Interviewer: The surface the binder covers is mostly helical, with a loop at its edge. One stretch is rich in aspartate and glutamate, another offers leucine, methionine and tyrosine, and a lysine and some small polar residues lie between them. It belongs to a SiaC family regulatory phosphoprotein domain-containing protein from an unclassified Bacteroidota, and the binder is a minibinder of 76 residues.
Target sequence: MNLLEISSTHKTPTISFNPNSGIFLIEGWSTPEDSFVFYEPVISWLTEYEKNPSEVTEFSVKLSYYNTSSSKWILEIFYILEKIHRMHSVKVNWYYDDEDMEETGQDYSSMVHIPFNFIEI
Starting binder sequence: RRMIITAEYLPPPASNPRVTAALRVEANGFTYYMEIDDRDDVEIRPVGSADGVDEREMGTVAIRVALRVLHERRLQ

Structure prediction before any mutation:
Amino acid sequence: MNLLEISSTHKTPTISFNPNSGIFLIEGWSTPEDSFVFYEPVISWLTEYEKNPSEVTEFSVKLSYYNTSSSKWILEIFYILEKIHRMHSVKVNWYYDDEDMEETGQDYSSMVHIPFNFIEI
Amino acid sequence: RRMIITAEYLPPPASNPRVTAALRVEANGFTYYMEIDDRDDVEIRPVGSADGVDEREMGTVAIRVALRVLHERRLQ
């Protein structure tokens, strides 16, 4: 399956998912005007990846800021990763530059059965 | 440092049937009113005066409360 590559904008993050290496990144700011339009292709791509994932998936979240509508989509991403983790190795690298971002990552970690690695920047 | 957030469910407003959850939320000495609708979109506002409200902090409160509500619904 093809890589998913989305360049960042002022309001939307970089998406870089390599299905062959299992190295996935979401980075930047997520305040899209229409979060469904931005995230629906990401969810669709991940749903296809779930069917035949790499044995190891390393998913990095490096968001400086995101809004409430994006937080729901990030949770949906983690639910797909949790499904993958039932049969394959998945881990999340959660980057944070303040305590609020760290605590939000801890919230996600408590909601899904995926190992999180918290990285201070 | 650590933000303590408490939330209490309220009856959803009869005036907007799309709202599926309404909550009174308290954090860092402020009280907020929060609504979640049938598309899981979130609205949050201070109760009473907005003087001294930090919009980034209010956004964090909204995220953390909404995530808990949405996750709890999935478990049901």
What kind of evidence do we have about this pair?

Designer: Only computed evidence. The structures are predicted, and each verdict on binding comes from scoring the predicted interface, so nothing here is measured and real binding remains unknown. The starting design is the first baseline, and a mutation is carried forward only if it outperforms the baseline.

Interviewer: Begin with R56K + I63E. Both residues are on the binder's first helix. What happens?

Designer: The pair underperforms the baseline by a wide margin in silico, so the baseline stays. In the baseline, Ile63 sits against the target's Tyr66, Asn67 and Thr68, while Arg56 only grazes Tyr65. With both mutations, the model no longer places either residue reliably. A likely reason is that glutamate brings a charge to a spot where a greasy side chain had been in contact, but the trial can't separate the two mutations.

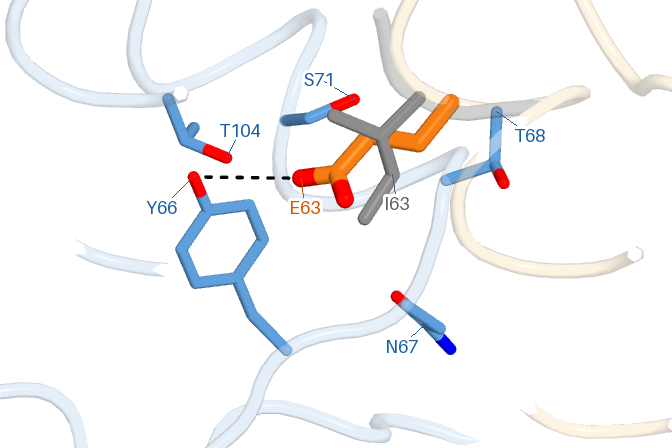
Close-up of I63E, with the old side chain in gray, the new one in orange and the target's Tyr66, Asn67, Thr68, Ser71 and Thr104 in blue. The close-ups each come from a single predicted structure, whose polar contacts are dashed; the description keeps to bonds found in a majority of the models.

Interviewer: Next is H71F, further along the same helix. How does phenylalanine do in place of histidine?

Designer: It underperforms in silico, and His71 remains. The histidine makes a hydrogen bond to the target's Tyr79 and also touches Met111. Phe71 keeps the Met111 contact but loses the hydrogen bond, and the neighbouring Leu67 of the binder loses its contact with Ser71 of the target. Phenylalanine has no polar group to offer Tyr79, which probably accounts for at least part of the drop.

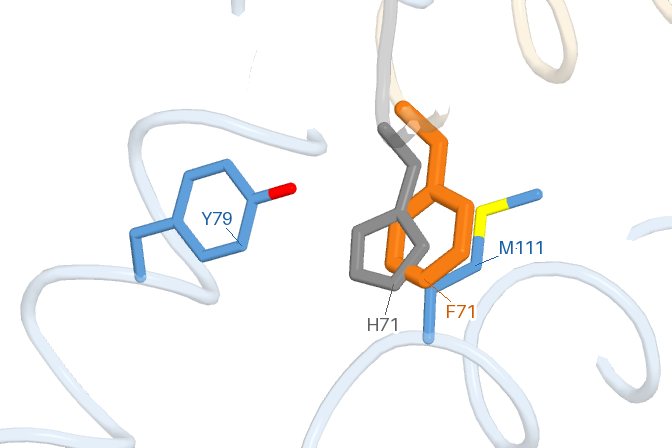
Close-up of H71F beside the target's Tyr79 and Met111.

Interviewer: Then R2N + I63S, one mutation in the binder's N-terminal loop and one back at the helix position facing Tyr66. Where does that land?

Designer: It underperforms the baseline in silico, so neither mutation is kept. Asn2 settles against the target's Glu103, which Arg2 had only skimmed. Ser63 makes a hydrogen bond to Thr68, but the isoleucine's contacts with Tyr66 and Asn67 are gone. Serine is much smaller than isoleucine, so lost nonpolar contact is a reasonable suspect, though R2N may contribute too.

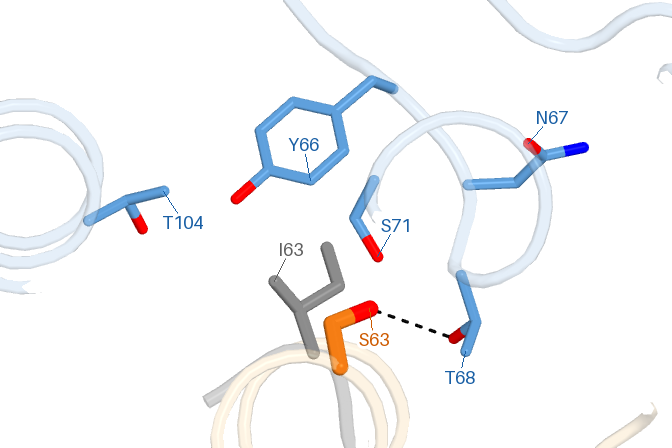
Close-up of I63S near the target's Tyr66, Asn67, Thr68, Ser71 and Thr104.

Interviewer: What about R1K + H71P, which pairs the first residue of the loop with the helix position opposite Tyr79?

Designer: By a wide margin, this one underperforms in silico, and the baseline is unchanged. Arg1 starts out in a salt bridge with the target's Glu99, and His71 has its hydrogen bond to Tyr79. After the change, neither new residue has a dependable position in the model. Proline is a poor fit inside a helix, so it may disturb the binder itself, but the share due to each mutation is unknown.

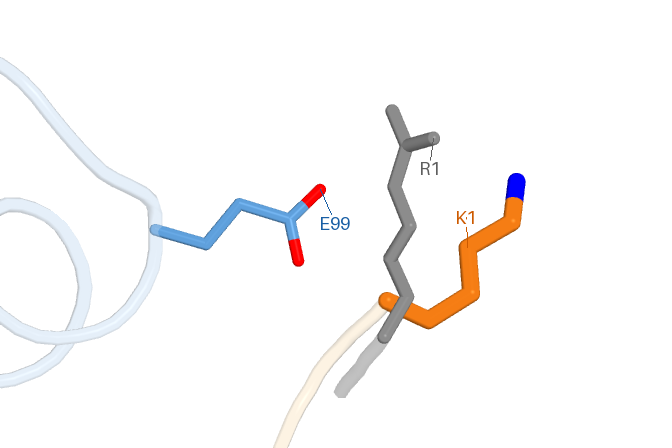
Close-up of R1K and the target's Glu99.

Interviewer: A62I + I63K changes two neighbours on the first helix. Does the pair help or hurt?

Designer: It hurts: the pair underperforms by a wide margin in silico, and the baseline carries on as before. Ala62 has only a slight brush with the target's Thr68, whereas Ile63 has its fuller set of contacts with Tyr66, Asn67 and Thr68. The prediction gives no trustworthy placement for either replacement. Lysine, like glutamate before it, puts a charge where isoleucine was nonpolar, which may be the problem, although the bulkier Ile62 could also matter.

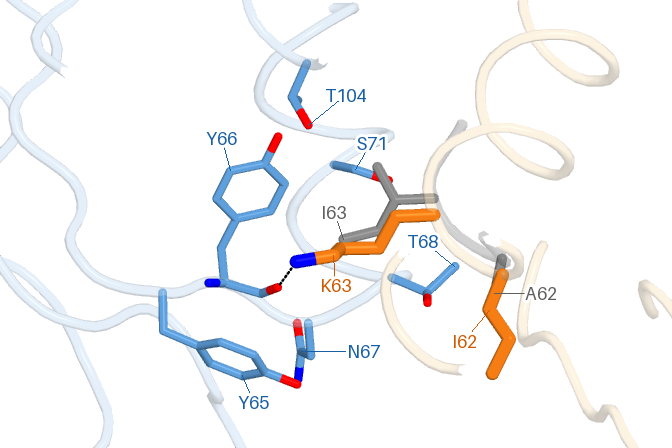
Close-up of A62I and I63K around the target's Tyr65, Tyr66, Asn67, Thr68, Ser71 and Thr104.

Interviewer: R64K is a milder swap, one positive charge for another on the same helix. Is it neutral?

Designer: No, it underperforms the baseline in silico, and Arg64 stays. The surprise is in the contacts: Arg64 forms salt bridges with the target's Glu103 and Asp107, and Lys64 is modelled with the same two. The listed contacts therefore don't explain the drop. Arginine's larger charged group can form more hydrogen bonds than lysine's, which might suit a pair of acids better, but that is only an inference.

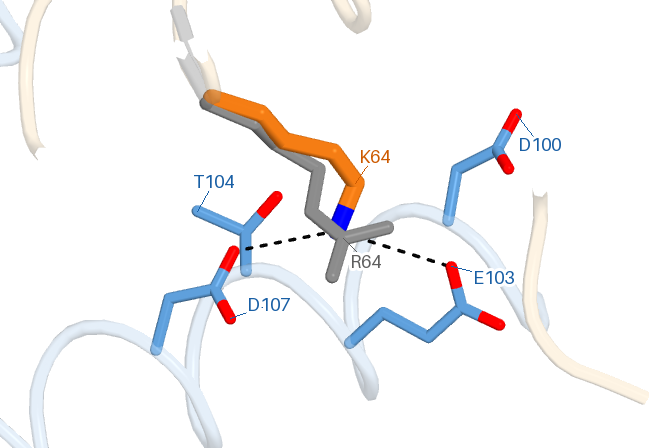
Close-up of R64K with the target's Asp100, Glu103, Thr104 and Asp107.

Interviewer: L67G takes a leucine in the middle of the helix down to glycine. What is the result?

Designer: It underperforms by a wide margin in silico, so the leucine is retained. Leu67 touches four target residues: Ser71, Leu75, Tyr108 and Met111. Gly67 has no side chain to replace those contacts, and the model can't position it with confidence. Because this is a single mutation, the loss belongs to this position. The likeliest cause is the missing nonpolar bulk, and glycine's tendency to loosen helices may add to it.

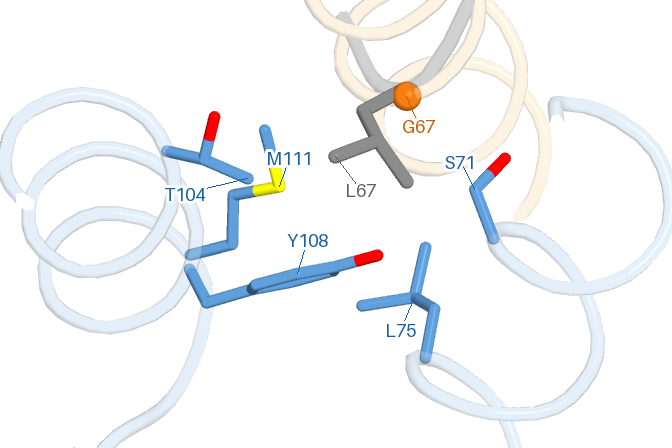
Close-up of L67G facing the target's Ser71, Leu75, Thr104, Tyr108 and Met111.

Interviewer: G59S + R74H alters the first helix at two well-separated points. How does that compare?

Designer: This pair outperforms the baseline in silico and becomes the new baseline, with Ser59 and His74. Gly59 had little more than a passing contact with the target's Thr68, while Ser59 makes a hydrogen bond to Tyr65. At the other point, arginine and histidine both rest on Tyr79. The new hydrogen bond is a plausible source of the gain, but the mutations arrive together, so neither can claim it alone.

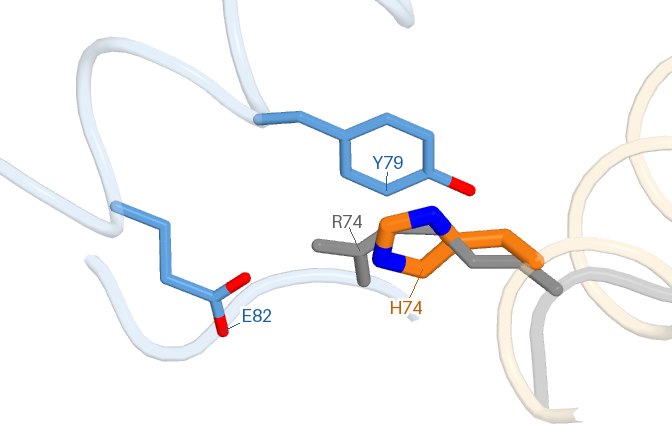
Close-up of R74H near the target's Tyr79 and Glu82.

Interviewer: On that new baseline, I63Q returns to the position against Tyr66, this time alone. Does an uncharged polar side chain work there?

Designer: It underperforms in silico, so Ile63 holds its place. Gln63 still touches the target's Tyr66 and Thr68, and its side chain gains a hydrogen bond to the backbone of Tyr66, but the contact with Asn67 disappears. As the only change, it gives the cleanest reading of this position: one hydrogen bond doesn't seem to repay the cost of swapping a nonpolar side chain for a polar one.

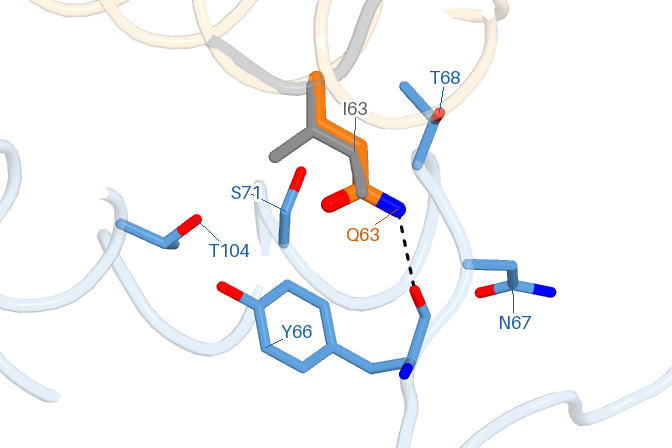
Close-up of I63Q next to the target's Tyr66, Asn67, Thr68, Ser71 and Thr104.

Interviewer: Now R18D + H74R, a loop residue together with a return to arginine at 74. What do the predictions say?

Designer: The pair underperforms by a wide margin in silico, leaving the baseline as it is. Position 18 has no lasting contact with the target before or after. Arg74 still lies on Tyr79, but now close to the target's Lys83, a like charge. Elsewhere, Arg56 gains a salt bridge with Asp100 and Arg68 a hydrogen bond to Ser110, while Asp40 loses its contact and salt bridge with Lys72. Repulsion near Lys83 could contribute, but the two mutations aren't separated.

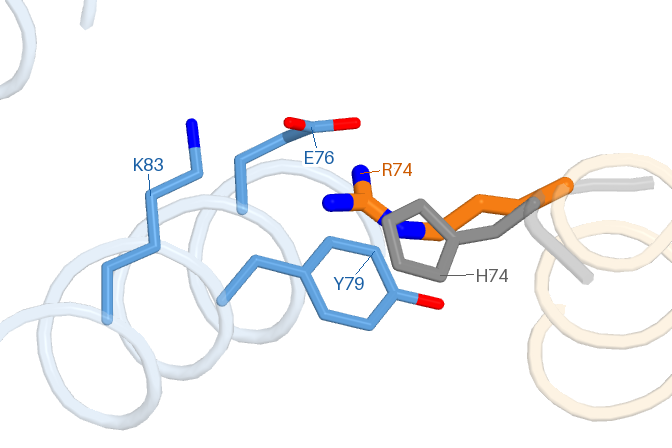
Close-up of H74R among the target's Glu76, Tyr79 and Lys83.

Interviewer: And the opposite charge at that position, in R56Q + H74D?

Designer: That also underperforms by a wide margin in silico, and His74 remains in the baseline. Position 56 lacks a steady target contact in either form. Asp74 keeps touching Tyr79 but sits near the target's Glu76, again a like charge. Arg68 picks up a contact with Met111, and Leu67 gives up its contact with Ser71. The clash of negative charges may be part of the story, but R56Q also removes a positive charge, so the cause stays open.

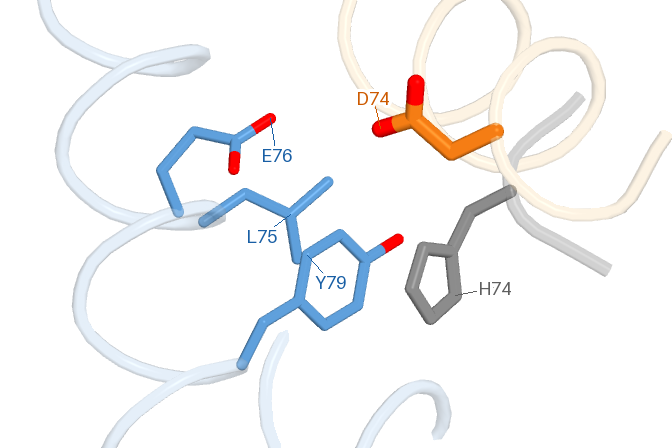
Close-up of H74D by the target's Leu75, Glu76 and Tyr79.

Interviewer: H71W puts the largest aromatic side chain at 71. Can it stand in for histidine?

Designer: Not in these predictions: it underperforms the baseline by a wide margin in silico, and His71 is kept. In this baseline, His71 hydrogen-bonds to Tyr79 and to the backbone of Met111, and touches both residues. Trp71 keeps the Met111 interactions but loses Tyr79 altogether. Leu67 also gives up Ser71, while Arg68 gains a contact with Met111. Tryptophan is much bulkier than histidine, so it may simply fit poorly beside Tyr79.

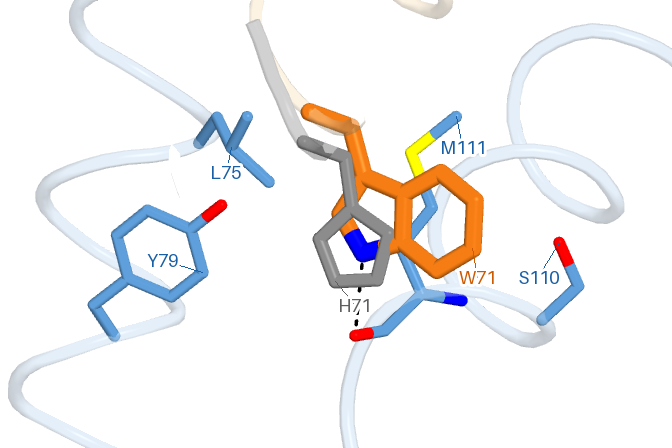
Close-up of H71W with the target's Leu75, Tyr79, Ser110 and Met111.

Interviewer: Y33R is on the binder's third strand, away from the helix. Does it register?

Designer: Hardly: it performs on a par with the baseline in silico, so it isn't carried forward. Neither Tyr33 nor Arg33 has a lasting contact with the target. That makes an even result unsurprising, since the change leaves the listed interface contacts alone.

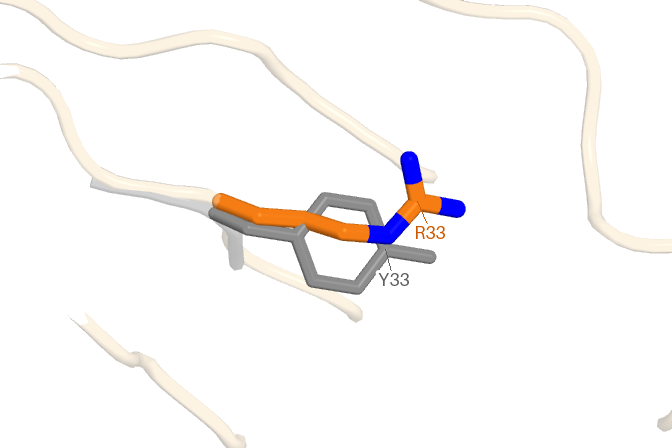
Close-up of Y33R, where no target residue is close enough to be drawn.

Interviewer: What does R68H do, back on the first helix?

Designer: It, too, is level with the baseline in silico, and Arg68 stays. The arginine only skims the target's Met111, whereas His68 settles against it. The extra contact brings no visible benefit, perhaps because giving up arginine's charge near an acidic surface offsets it.

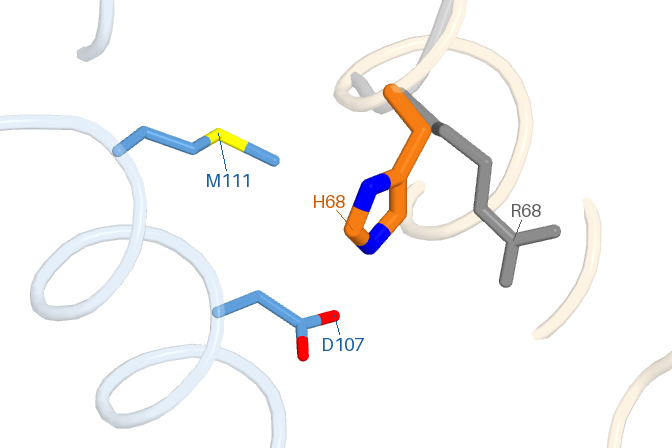
Close-up of R68H near the target's Asp107 and Met111.

Interviewer: R64I replaces the arginine facing the acidic residues with a nonpolar side chain. Is contact alone enough there?

Designer: Apparently not, as it underperforms in silico and Arg64 remains. Ile64 touches Glu103, Thr104 and Asp107, but the salt bridges to Glu103 and Asp107 are gone. The N-terminal loop partly steps in: Arg1 forms a salt bridge with Glu102, Arg2 forms one with Glu103, and the backbone of Met3 hydrogen-bonds to Glu103. Even so, an uncharged side chain can't balance the acids beside it, which probably explains the loss.

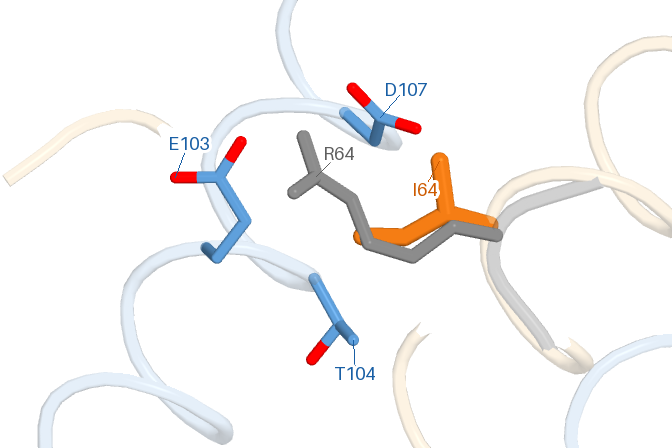
Close-up of R64I against the target's Glu103, Thr104 and Asp107.

Interviewer: R56K + H71F brings phenylalanine back to 71, now alongside a lysine at 56. Does the company change anything?

Designer: Not for the better: the pair underperforms by a wide margin in silico, and the baseline stands. Lys56 gains a salt bridge with the target's Asp98. Phe71 touches Met111 but has neither the hydrogen bonds of His71 nor its contact with Tyr79, and Leu67 again loses Ser71. The lost polar interactions at 71 fit the result, and the new salt bridge evidently doesn't make up for them, though the mutations can't be scored apart here.

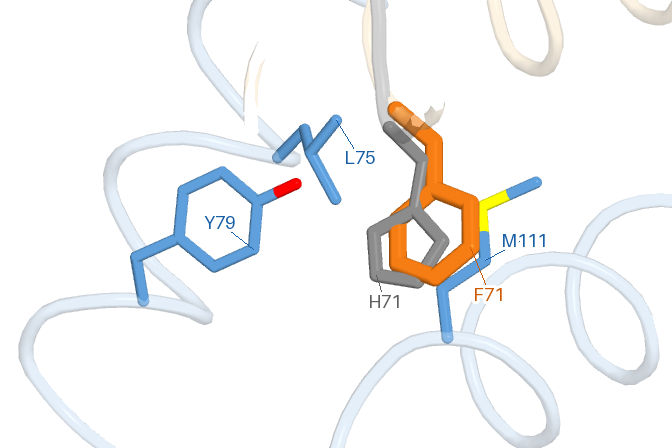
Close-up of H71F beside the target's Leu75, Tyr79 and Met111.

Interviewer: R64N + L67I touches the charged position and the central leucine together, both with fairly modest swaps. What follows?

Designer: The pair underperforms by a wide margin in silico, so both original residues stay. Asn64 makes a hydrogen bond to Thr104 in place of the two salt bridges. Ile67 keeps Ser71, Tyr108 and Met111 but loses Leu75, while Arg68 gains a contact with Met111. The missing positive charge beside Glu103 and Asp107 is a sensible suspect, and the altered shape at 67 may add to it.

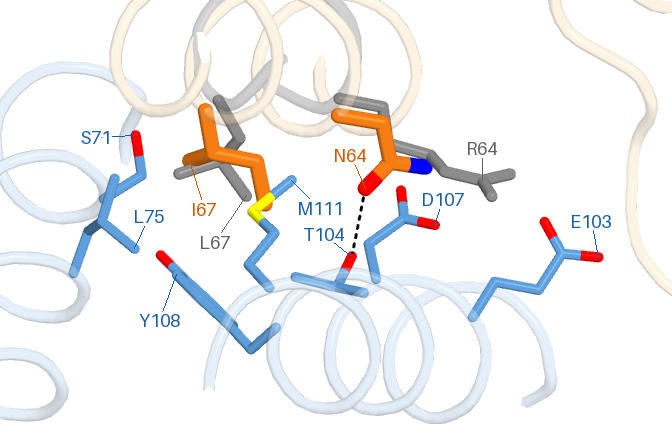
Close-up of R64N and L67I with the target's Ser71, Leu75, Glu103, Thr104, Asp107, Tyr108 and Met111.

Interviewer: And A66F, which puts a large aromatic side chain on the first helix where there was a small one?

Designer: It outperforms the baseline in silico and is carried forward. Ala66 has no steady contact with the target, whereas Phe66 lies against Thr68 and Lys72. Nearby, Leu70 now also reaches Leu75, Arg64 adds a contact with Glu103 to its salt bridges, and the backbone of Met3 hydrogen-bonds to Glu103. This is a single mutation, so the gain can be assigned to it, most likely through the added nonpolar surface.

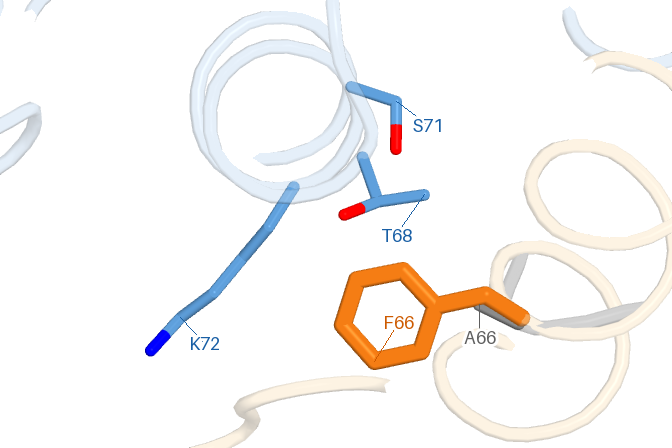
Close-up of A66F over the target's Thr68, Ser71 and Lys72.

Interviewer: Which design stands at the end, and how far is it from the start?

Designer: The best is the one with G59S, R74H and A66F, and it outperforms the starting design by a wide margin in silico. Its predicted interface is confident.
Final binder sequence: RRMIITAEYLPPPASNPRVTAALRVEANGFTYYMEIDDRDDVEIRPVGSADGVDEREMSTVAIRVFLRVLHERHLQ

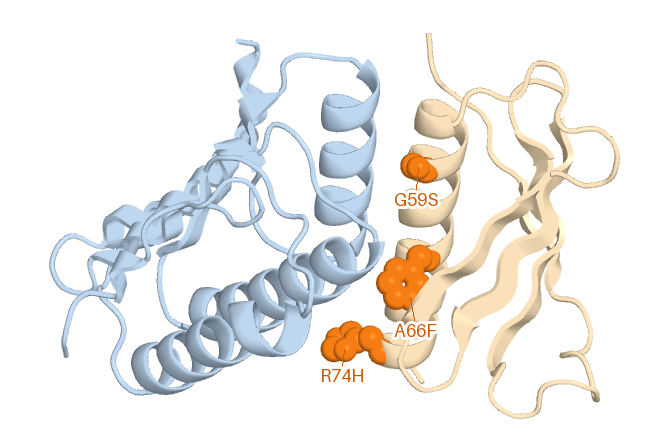
The whole final complex, with the target in pale blue, the binder in pale orange and the side chains that differ from the start as orange spheres.

Interviewer: So what does this target want from a binder?

Designer: The predictions favor a helix with a nonpolar core and a well-placed positive charge. Position 67 wants leucine, set among Ser71, Leu75, Tyr108 and Met111; glycine fails there on its own, while isoleucine was tried only alongside R64N. Position 63 wants a nonpolar side chain such as isoleucine against Tyr66, Asn67 and Thr68. Glutamine alone is worse, and serine, lysine and glutamate all do poorly, though each came with a second mutation. Position 66 gains from phenylalanine over Thr68 and Lys72.

Position 64 wants arginine for Glu103 and Asp107. Lysine keeps the salt bridges yet still scores lower, and isoleucine loses them. Position 71 wants histidine, which pairs a hydrogen bond to Tyr79 with contact to Met111; phenylalanine and tryptophan each fall short alone.

Some advice is less certain. Serine at 59 and histidine at 74 are favored as a pair, with no way to divide the credit. At 74, it seems prudent to avoid a full charge, given Lys83 and Glu76 nearby, but both charged versions tried on the later baseline came with another mutation. What the predictions disfavor most clearly is trading the nonpolar contacts at 63 and 67, or the charge at 64, for a side chain that merely touches the same residues or adds a single hydrogen bond.